# Substitutions in a nanobody designed against QueG

The target is tRNA epoxyqueuosine(34) reductase QueG from Betaproteobacteria, possibly a single domain of it.

Target sequence: MSLIELFVWDEGVFKEKLAGSAIYRIGHEQWLRNIAVALGNAPVSLEIIEALRARSAHVSEMVREHVAWALARHGVAV

Starting nanobody, numbered sequentially along the chain: DVQLQESGGGSVQAGGSLTLSCTASGLDLSIYAVGWYRQAPGKERELIATILINGRTLYKDSVQGRFIITRDNTGDNTKSTVTLQMNRLKPEDTAVYYCNTLYVNPALDTWGQGTRVTVSS

Structure prediction before any mutation:
Amino acid sequence: MSLIELFVWDEGVFKEKLAGSAIYRIGHEQWLRNIAVALGNAPVSLEIIEALRARSAHVSEMVREHVAWALARHGVAV
Amino acid sequence: DVQLQESGGGSVQAGGSLTLSCTASGLDLSIYAVGWYRQAPGKERELIATILINGRTLYKDSVQGRFIITRDNTGDNTKSTVTLQMNRLKPEDTAVYYCNTLYVNPALDTWGQGTRVTVSS
Repeated sequence: MSLIELFVWDEGVFKEKLAGSAIYRIGHEQWLRNIAVALGNAPVSLEIIEALRARSAHVSEMVREHVAWALARHGVAV
Repeated sequence: DVQLQESGGGSVQAGGSLTLSCTASGLDLSIYAVGWYRQAPGKERELIATILINGRTLYKDSVQGRFIITRDNTGDNTKSTVTLQMNRLKPEDTAVYYCNTLYVNPALDTWGQGTRVTVSS
């Protein structure tokens, strides 16, 4: 399963897919932050840029900050 | 305010070529990631090509090898041009084409009228 496929999980899908795993305890917010960091370090693609931009207005400041960092790393900075 | 203007669209037969141009007022396109999007009738607008701040180009698979995005900074210091050279055009490329900067938050995007490309078989 690709990083992008994991990144598009909303909180409901996250809880359903990871119920009973140790990863469940980090919560969806940390899930998104960790994947944003990984996407910022992955080889750039249009799909990565689109996935990151789709999360740029997320309610969590931590998620927004890491998404913005990842986009800037890929040359998509304001 | 940023105003983007697309030009160069038209009608061509399959196998033909067109060159689209994107200019901006109110900003220097050379310091932004710039993308070309297209919207076919009844479809959502899709990003098909981008030139990143560092000059790297990325393409959707459907246009890879046929479309070439470039940025020309050799003209006026306030007027950078981003172009999309479209080769070996197919009827499936029929759409209205738009350019835009890739703002971090896409909800802040503003769109011009676009330029229409029609490819007949």

Nothing here is measured in a lab: every structure and every outcome is a computed prediction.

## Y32L and I53T

The predicted effect of Y32L with I53T is favorable. In CDR1, L32 grazes target V78 where tyrosine grazed A77. In CDR2, the smaller T53 keeps the backbone hydrogen bond and packing with target G75 but gives up A77.

Elsewhere, binder L52 gains packing on target I49, and binder V104 forms a backbone-to-backbone hydrogen bond with target V78, while binder T50 and K60 leave target L46. The benefit may lie in this resettling, though neither substitution can be credited alone. This variant becomes the parent.

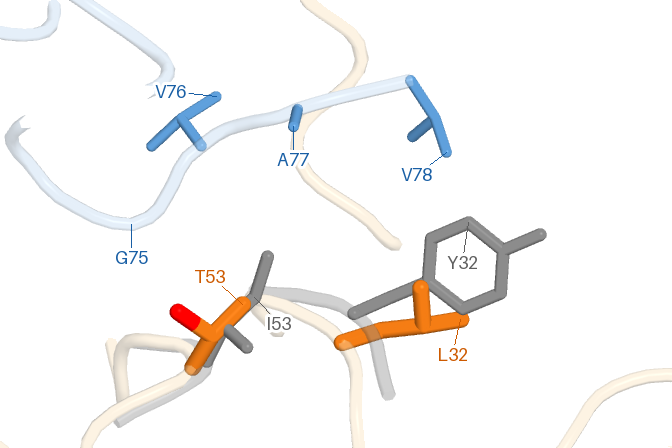
I53T and Y32L beside target G75 to V78, with old side chains gray, new ones orange and target residues blue. The close-ups each come from a single predicted structure, whose polar contacts are dashed; the text counts only contacts that most of the models share.

## R56D and V104K

Modelled engagement of the target wanes with R56D and V104K. In CDR2, D56 loses the arginine's packing on target V44. In CDR3, V104 lay against target A68, L71 and V76 to V78, with backbone hydrogen bonds to S56 and V78. K104 replaces all this with a backbone bond to target R53. A charged side chain probably suits that nonpolar patch poorly, and the parent stays.

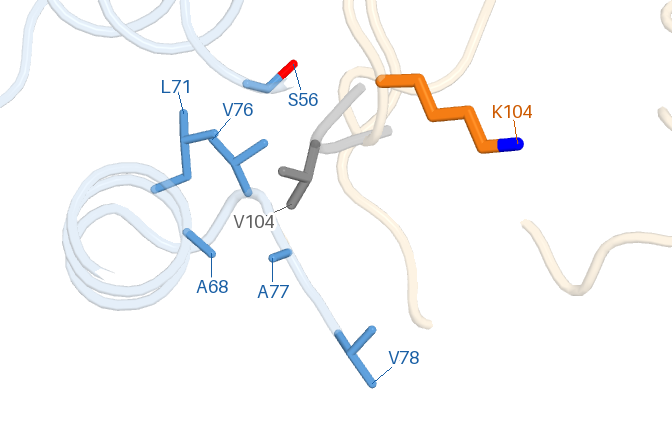
V104K with target S56, A68, L71 and V76 to V78.

## L32Y and Y103E

With L32Y and Y103E, predicted binding is weaker than the parent's. The restored Y32 packs on target V78, but in CDR3, E103 loses both the tyrosine's V78 packing and its backbone hydrogen bond to target R53. Glutamate might seem a natural partner for that arginine, yet no salt bridge forms. Binder V104 and P106 also shed contacts, suggesting an unsettled loop.

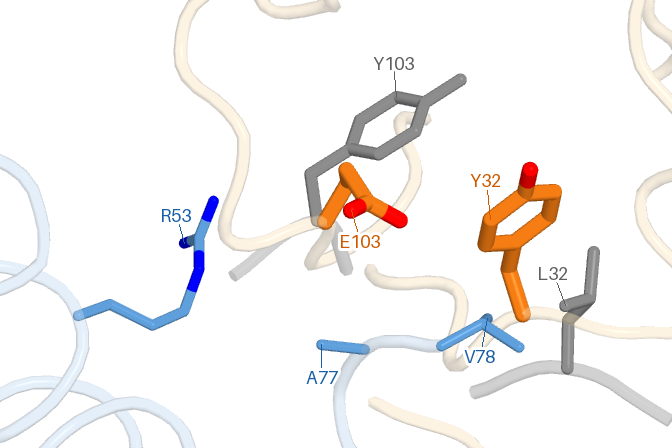
Y103E and L32Y with target R53, A77 and V78.

## L58D and D109S

Together, L58D and D109S sharply decrease predicted affinity. No reliable bound structure emerges, so only the old contacts can guide us. L58 in CDR2 covered target V44, S45 and L46, and D109 in CDR3 formed a salt bridge with target R53. Putting charge on a largely nonpolar surface and removing an ion pair could each be costly.

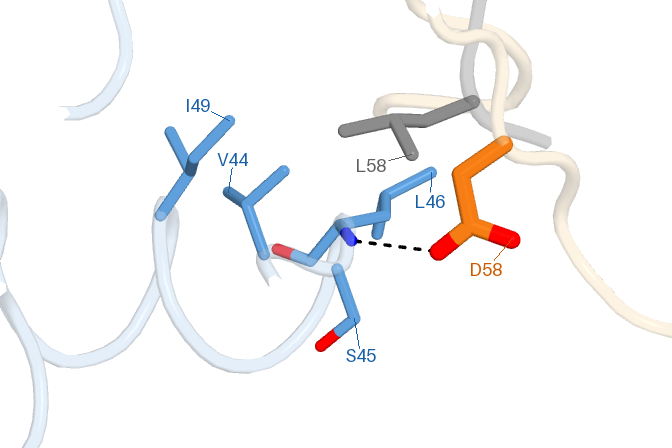
L58D with target V44, S45, L46 and I49.

## L52N and T53Y

Consider L52N with T53Y: expected affinity falls far below the parent's. N52 trades the leucine's packing on target I49 for contact with G75 and a hydrogen bond to the H74 backbone. Y53 still rests on target G75 but loses its backbone bond there, and binder Y103 leaves target V78. The new polar contact apparently cannot repay these losses.

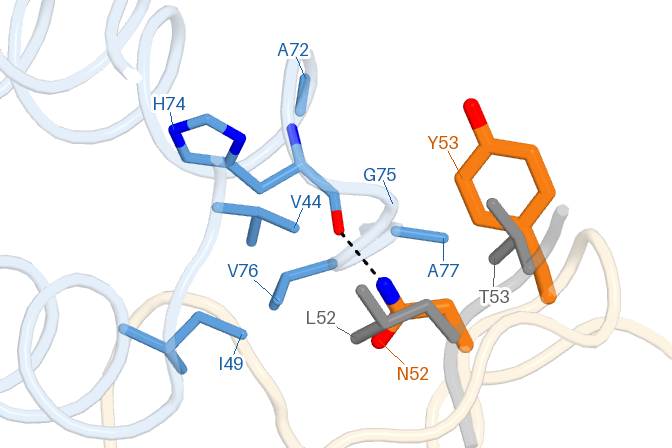
L52N and T53Y near target I49, H74 and G75.

## L52I and L58V

The L52I, L58V form is predicted to grip the target less tightly. I52 packs on target G75 instead of I49, while V58 retains target V44 to L46. Binder T50 regains target L46, and binder R56 loses target V44. Both replacements are hydrophobic but branch closer to the backbone than leucine, so shape may matter as well as chemistry.

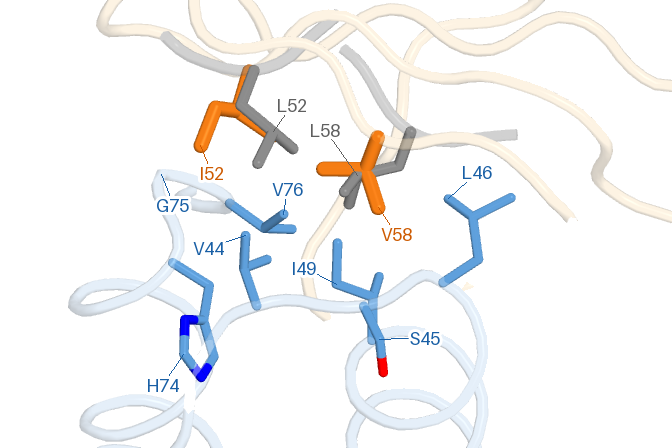
L58V and L52I with target V44 to L46, I49 and G75.

## L52Q and L58I

L52Q with L58I is strongly unfavorable in the prediction, and the binder cannot be placed with confidence. The parent's leucines covered target I49 and V44 to L46. Polar glutamine may be a poor partner for I49, but the share due to isoleucine is unknown.

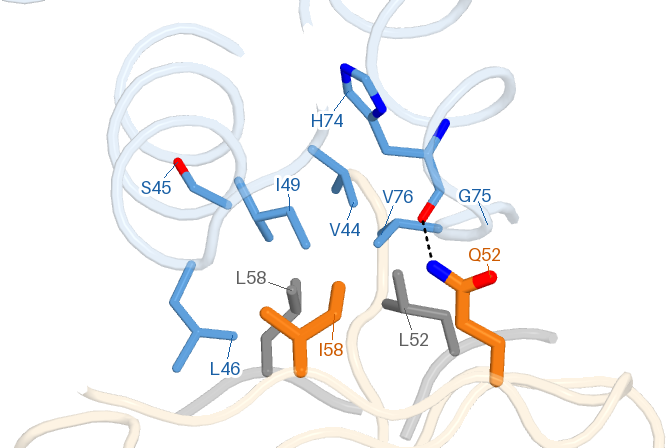
L58I and L52Q with target V44 to L46, I49 and G75.

## L32F and L58S

Computed engagement drops steeply with L32F and L58S. F32 only brushes target V78, as leucine did. S58 keeps target S45 and L46 but no longer reaches V44. Binder R56 also loses target V44, and binder T53 stops packing on target G75. Small, polar serine plausibly gives CDR2 too little nonpolar support.

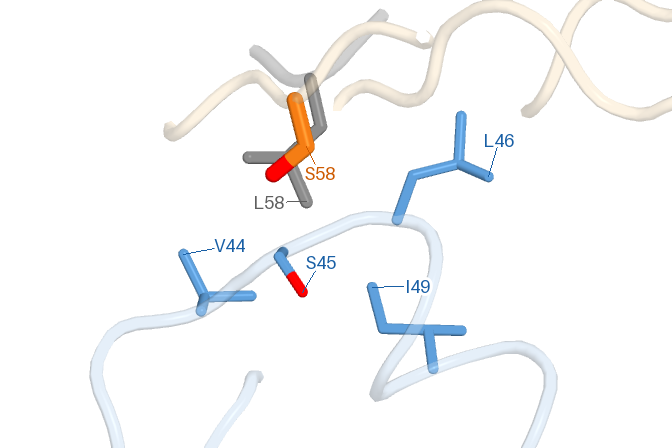
L58S with target V44, S45, L46 and I49.

## Y59H and P106D

For Y59H with P106D, predicted binding weakens relative to the parent. CDR2 position 59 skims target L46 either way. In CDR3, proline packed on target R53, whereas D106 finds no lasting partner despite its opposite charge. The backbone bonds from binder Y103 and V104 to target R53 and S56 disappear too, suggesting that the rigid proline helps hold the loop in position.

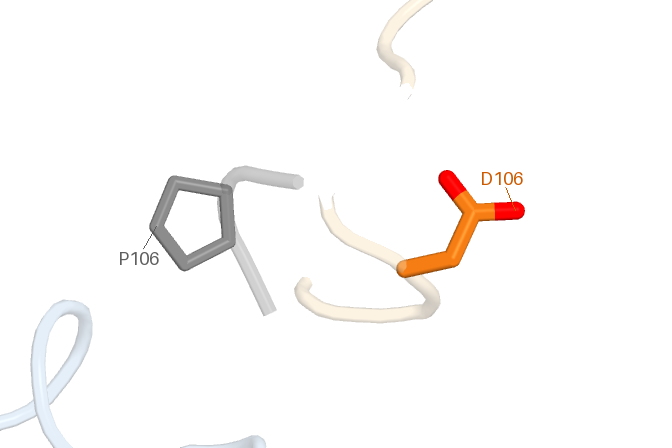
P106D, with the old binder laid onto the new pose and no target residue near enough to be drawn.

## L52I and P106L

Combining L52I with P106L greatly decreases modelled affinity. I52 again shifts from target I49 to G75. L106 fails to replace proline against target R53, and the same two CDR3 backbone bonds vanish. Since a hydrophobic replacement loses them just as a charged one does, proline's ring probably matters more than its nonpolar character.

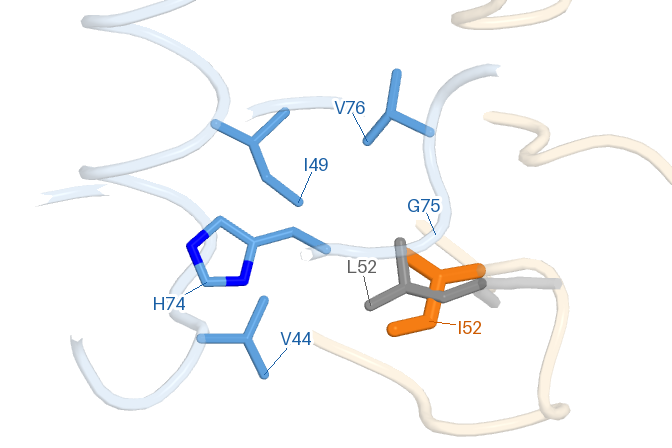
L52I with target V44, I49 and H74 to V76.

## Y103P and N105H

Take Y103P with N105H: predicted affinity is greatly lowered, and no dependable complex appears. Y103 had a backbone bond to target R53 and packed on V78, while N105 only grazed target S56 and A57. Proline restricts the backbone and lacks an amide hydrogen, so here it could distort CDR3, although a contribution from histidine cannot be excluded.

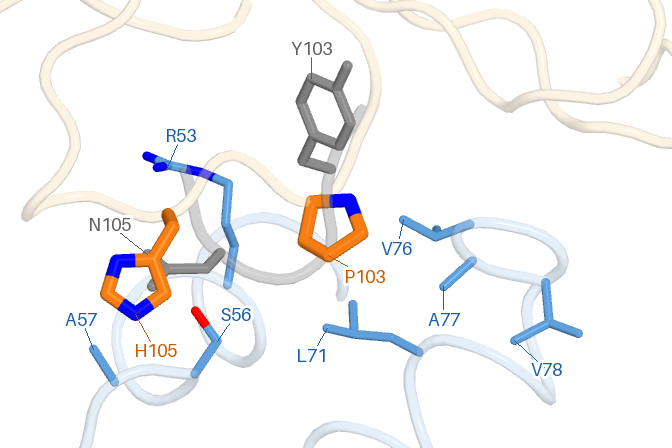
Y103P and N105H near target R53, S56, A57 and V78.

## Y103R and P106N

The Y103R, P106N variant is expected to hold the target more loosely. R103 loses the tyrosine's contacts with target R53 and V78 and merely brushes A77. N106 makes no stable contact. Binder L102 takes over the backbone bond to target R53, and binder V104 loses its bond to target S56, as though the loop has slipped along the surface.

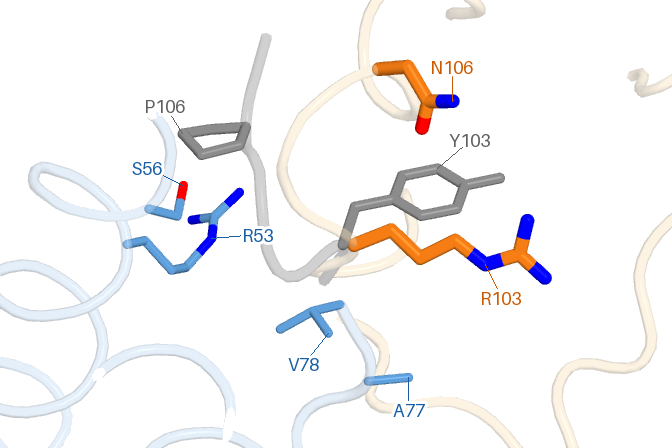
Y103R and P106N with target R53, S56, A77 and V78.

## L58P and Y103W

L58P with Y103W is predicted to be favorable. P58 covers target V44 to L46 as leucine did, and W103 preserves the backbone bond to target R53 and the packing on V78. Binder T50 regains target L46, while binder V104 loses target A68.

Such similar contacts do not explain the gain. Proline may steady CDR2, and tryptophan offers a broader aromatic face, but neither is tested alone. Both carry forward into the new parent.

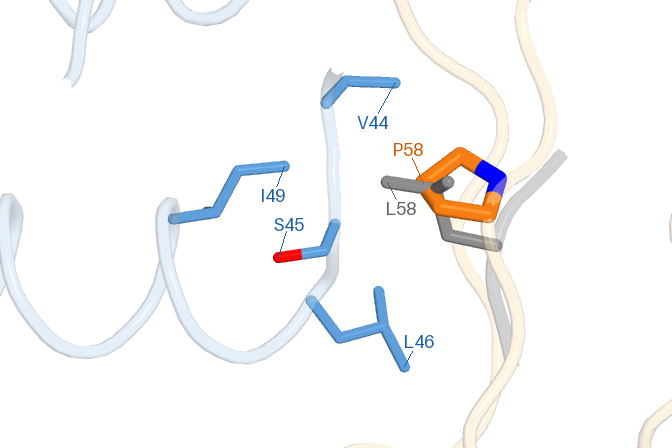
L58P with target V44, S45, L46 and I49.

## T101Y and V104L

Predicted engagement declines with T101Y and V104L. CDR3 position 101 stays at the fringe of target R53. L104 keeps the bond to target S56 and packs on S56, A68 and L71, but loses V76 to V78, including the V78 backbone bond. Binder W103 also leaves target V78. Leucine may be too long to let the loop lie against the target's tail.

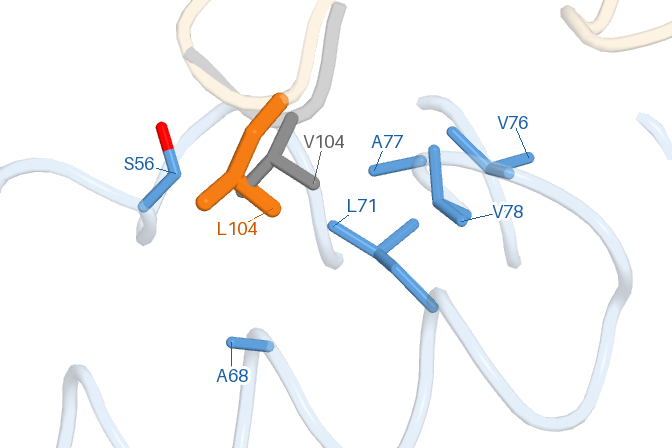
V104L with target S56, A68, L71 and V76 to V78.

## N54S and W103I

With N54S and W103I, computed binding is much weaker than the parent's. In CDR2, S54 loses a faint contact with target R73 to G75. I103 still packs on target V78, but the backbone bond to target R53 passes to binder L102. Binder V104 loses both its bond to target S56 and its packing on L71. Hydrophobicity without an aromatic ring at 103 may be insufficient to keep CDR3 aligned.

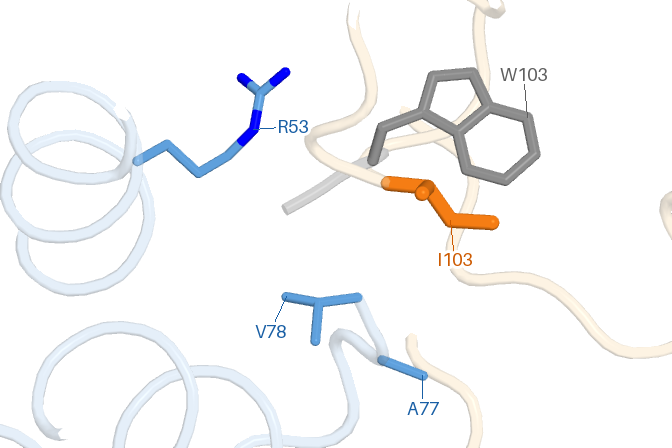
W103I with target R53, A77 and V78.

## N54T and N105Q

N54T and N105Q together cause a large decrease in predicted affinity. T54 skims target R73 to G75 as asparagine did, and Q105 loses a faint contact with target S56 and A57. Yet the backbone bonds from binder W103 and V104 to target R53 and S56 break, and binder D61 approaches the like-charged target E47. The asparagines may shape their loops in ways their sparse contacts do not reveal.

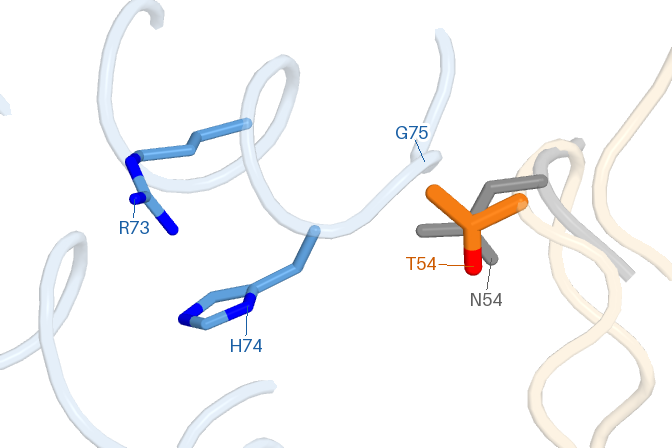
N54T with target R73, H74 and G75.

## V104Y and D109T

The V104Y, D109T form has a looser modelled grip. Y104 keeps the bond to target S56 and packs on L71 and V78, but loses V76, A77 and the V78 backbone bond. Neutral T109 cannot maintain the salt bridge with target R53. Either the added bulk or the missing charge could be responsible, and the parent stays.

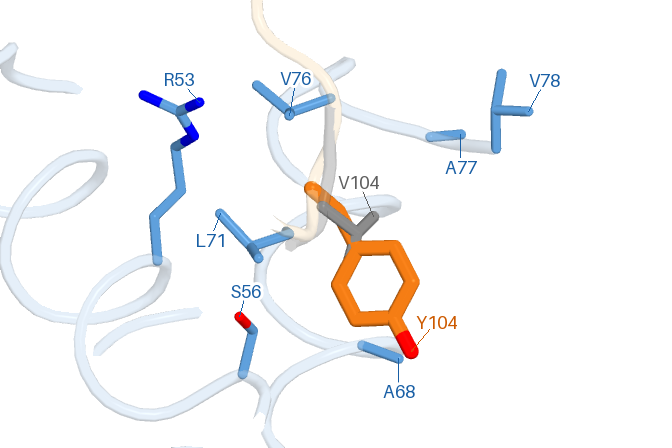
V104Y near target S56, L71 and V76 to V78.

## The resulting design

The best design carries Y32L, I53T, L58P and Y103W. Its modelled interface is confident, and its predicted binding is far better than that of the starting nanobody.

Final sequence: DVQLQESGGGSVQAGGSLTLSCTASGLDLSILAVGWYRQAPGKERELIATILTNGRTPYKDSVQGRFIITRDNTGDNTKSTVTLQMNRLKPEDTAVYYCNTLWVNPALDTWGQGTRVTVSS

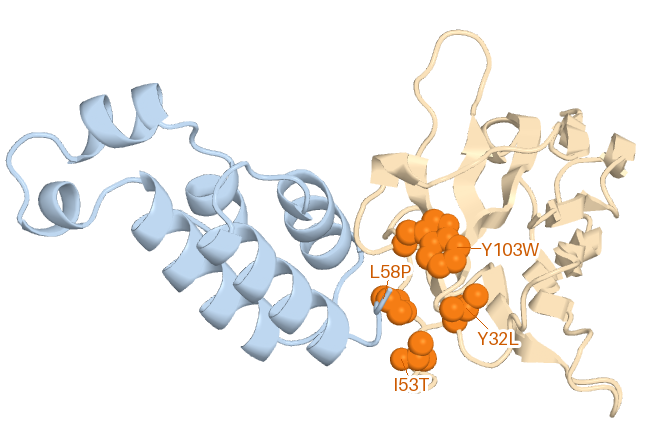
The whole final complex, with the target pale blue, the binder pale orange and side chains that differ from the start as orange spheres.

## What this target wants from a binder

The predictions favor nonpolar cover for target V44 to L46 and I49, supplied by binder P58 and L52 with help from L47 and T50. Leucine also serves at 58, whereas variants with aspartate, serine, valine or isoleucine there all fare worse. At binder 53, small threonine accommodates a backbone bond to target G75.

In CDR3, they favor an aromatic residue at 103 and compact valine at 104, which pack on the target's tail and make backbone bonds to target R53, S56 and V78. Target R53 is also met by binder L102, the ring of P106 and the negative charge of D109.

They disfavor polar or charged groups at binder 52, 58 and 103, larger side chains at 104, and replacing P106, D109 or the asparagines at 54 and 105. Because every variant pairs two substitutions, these preferences are inferred from patterns and remain tentative for any single position.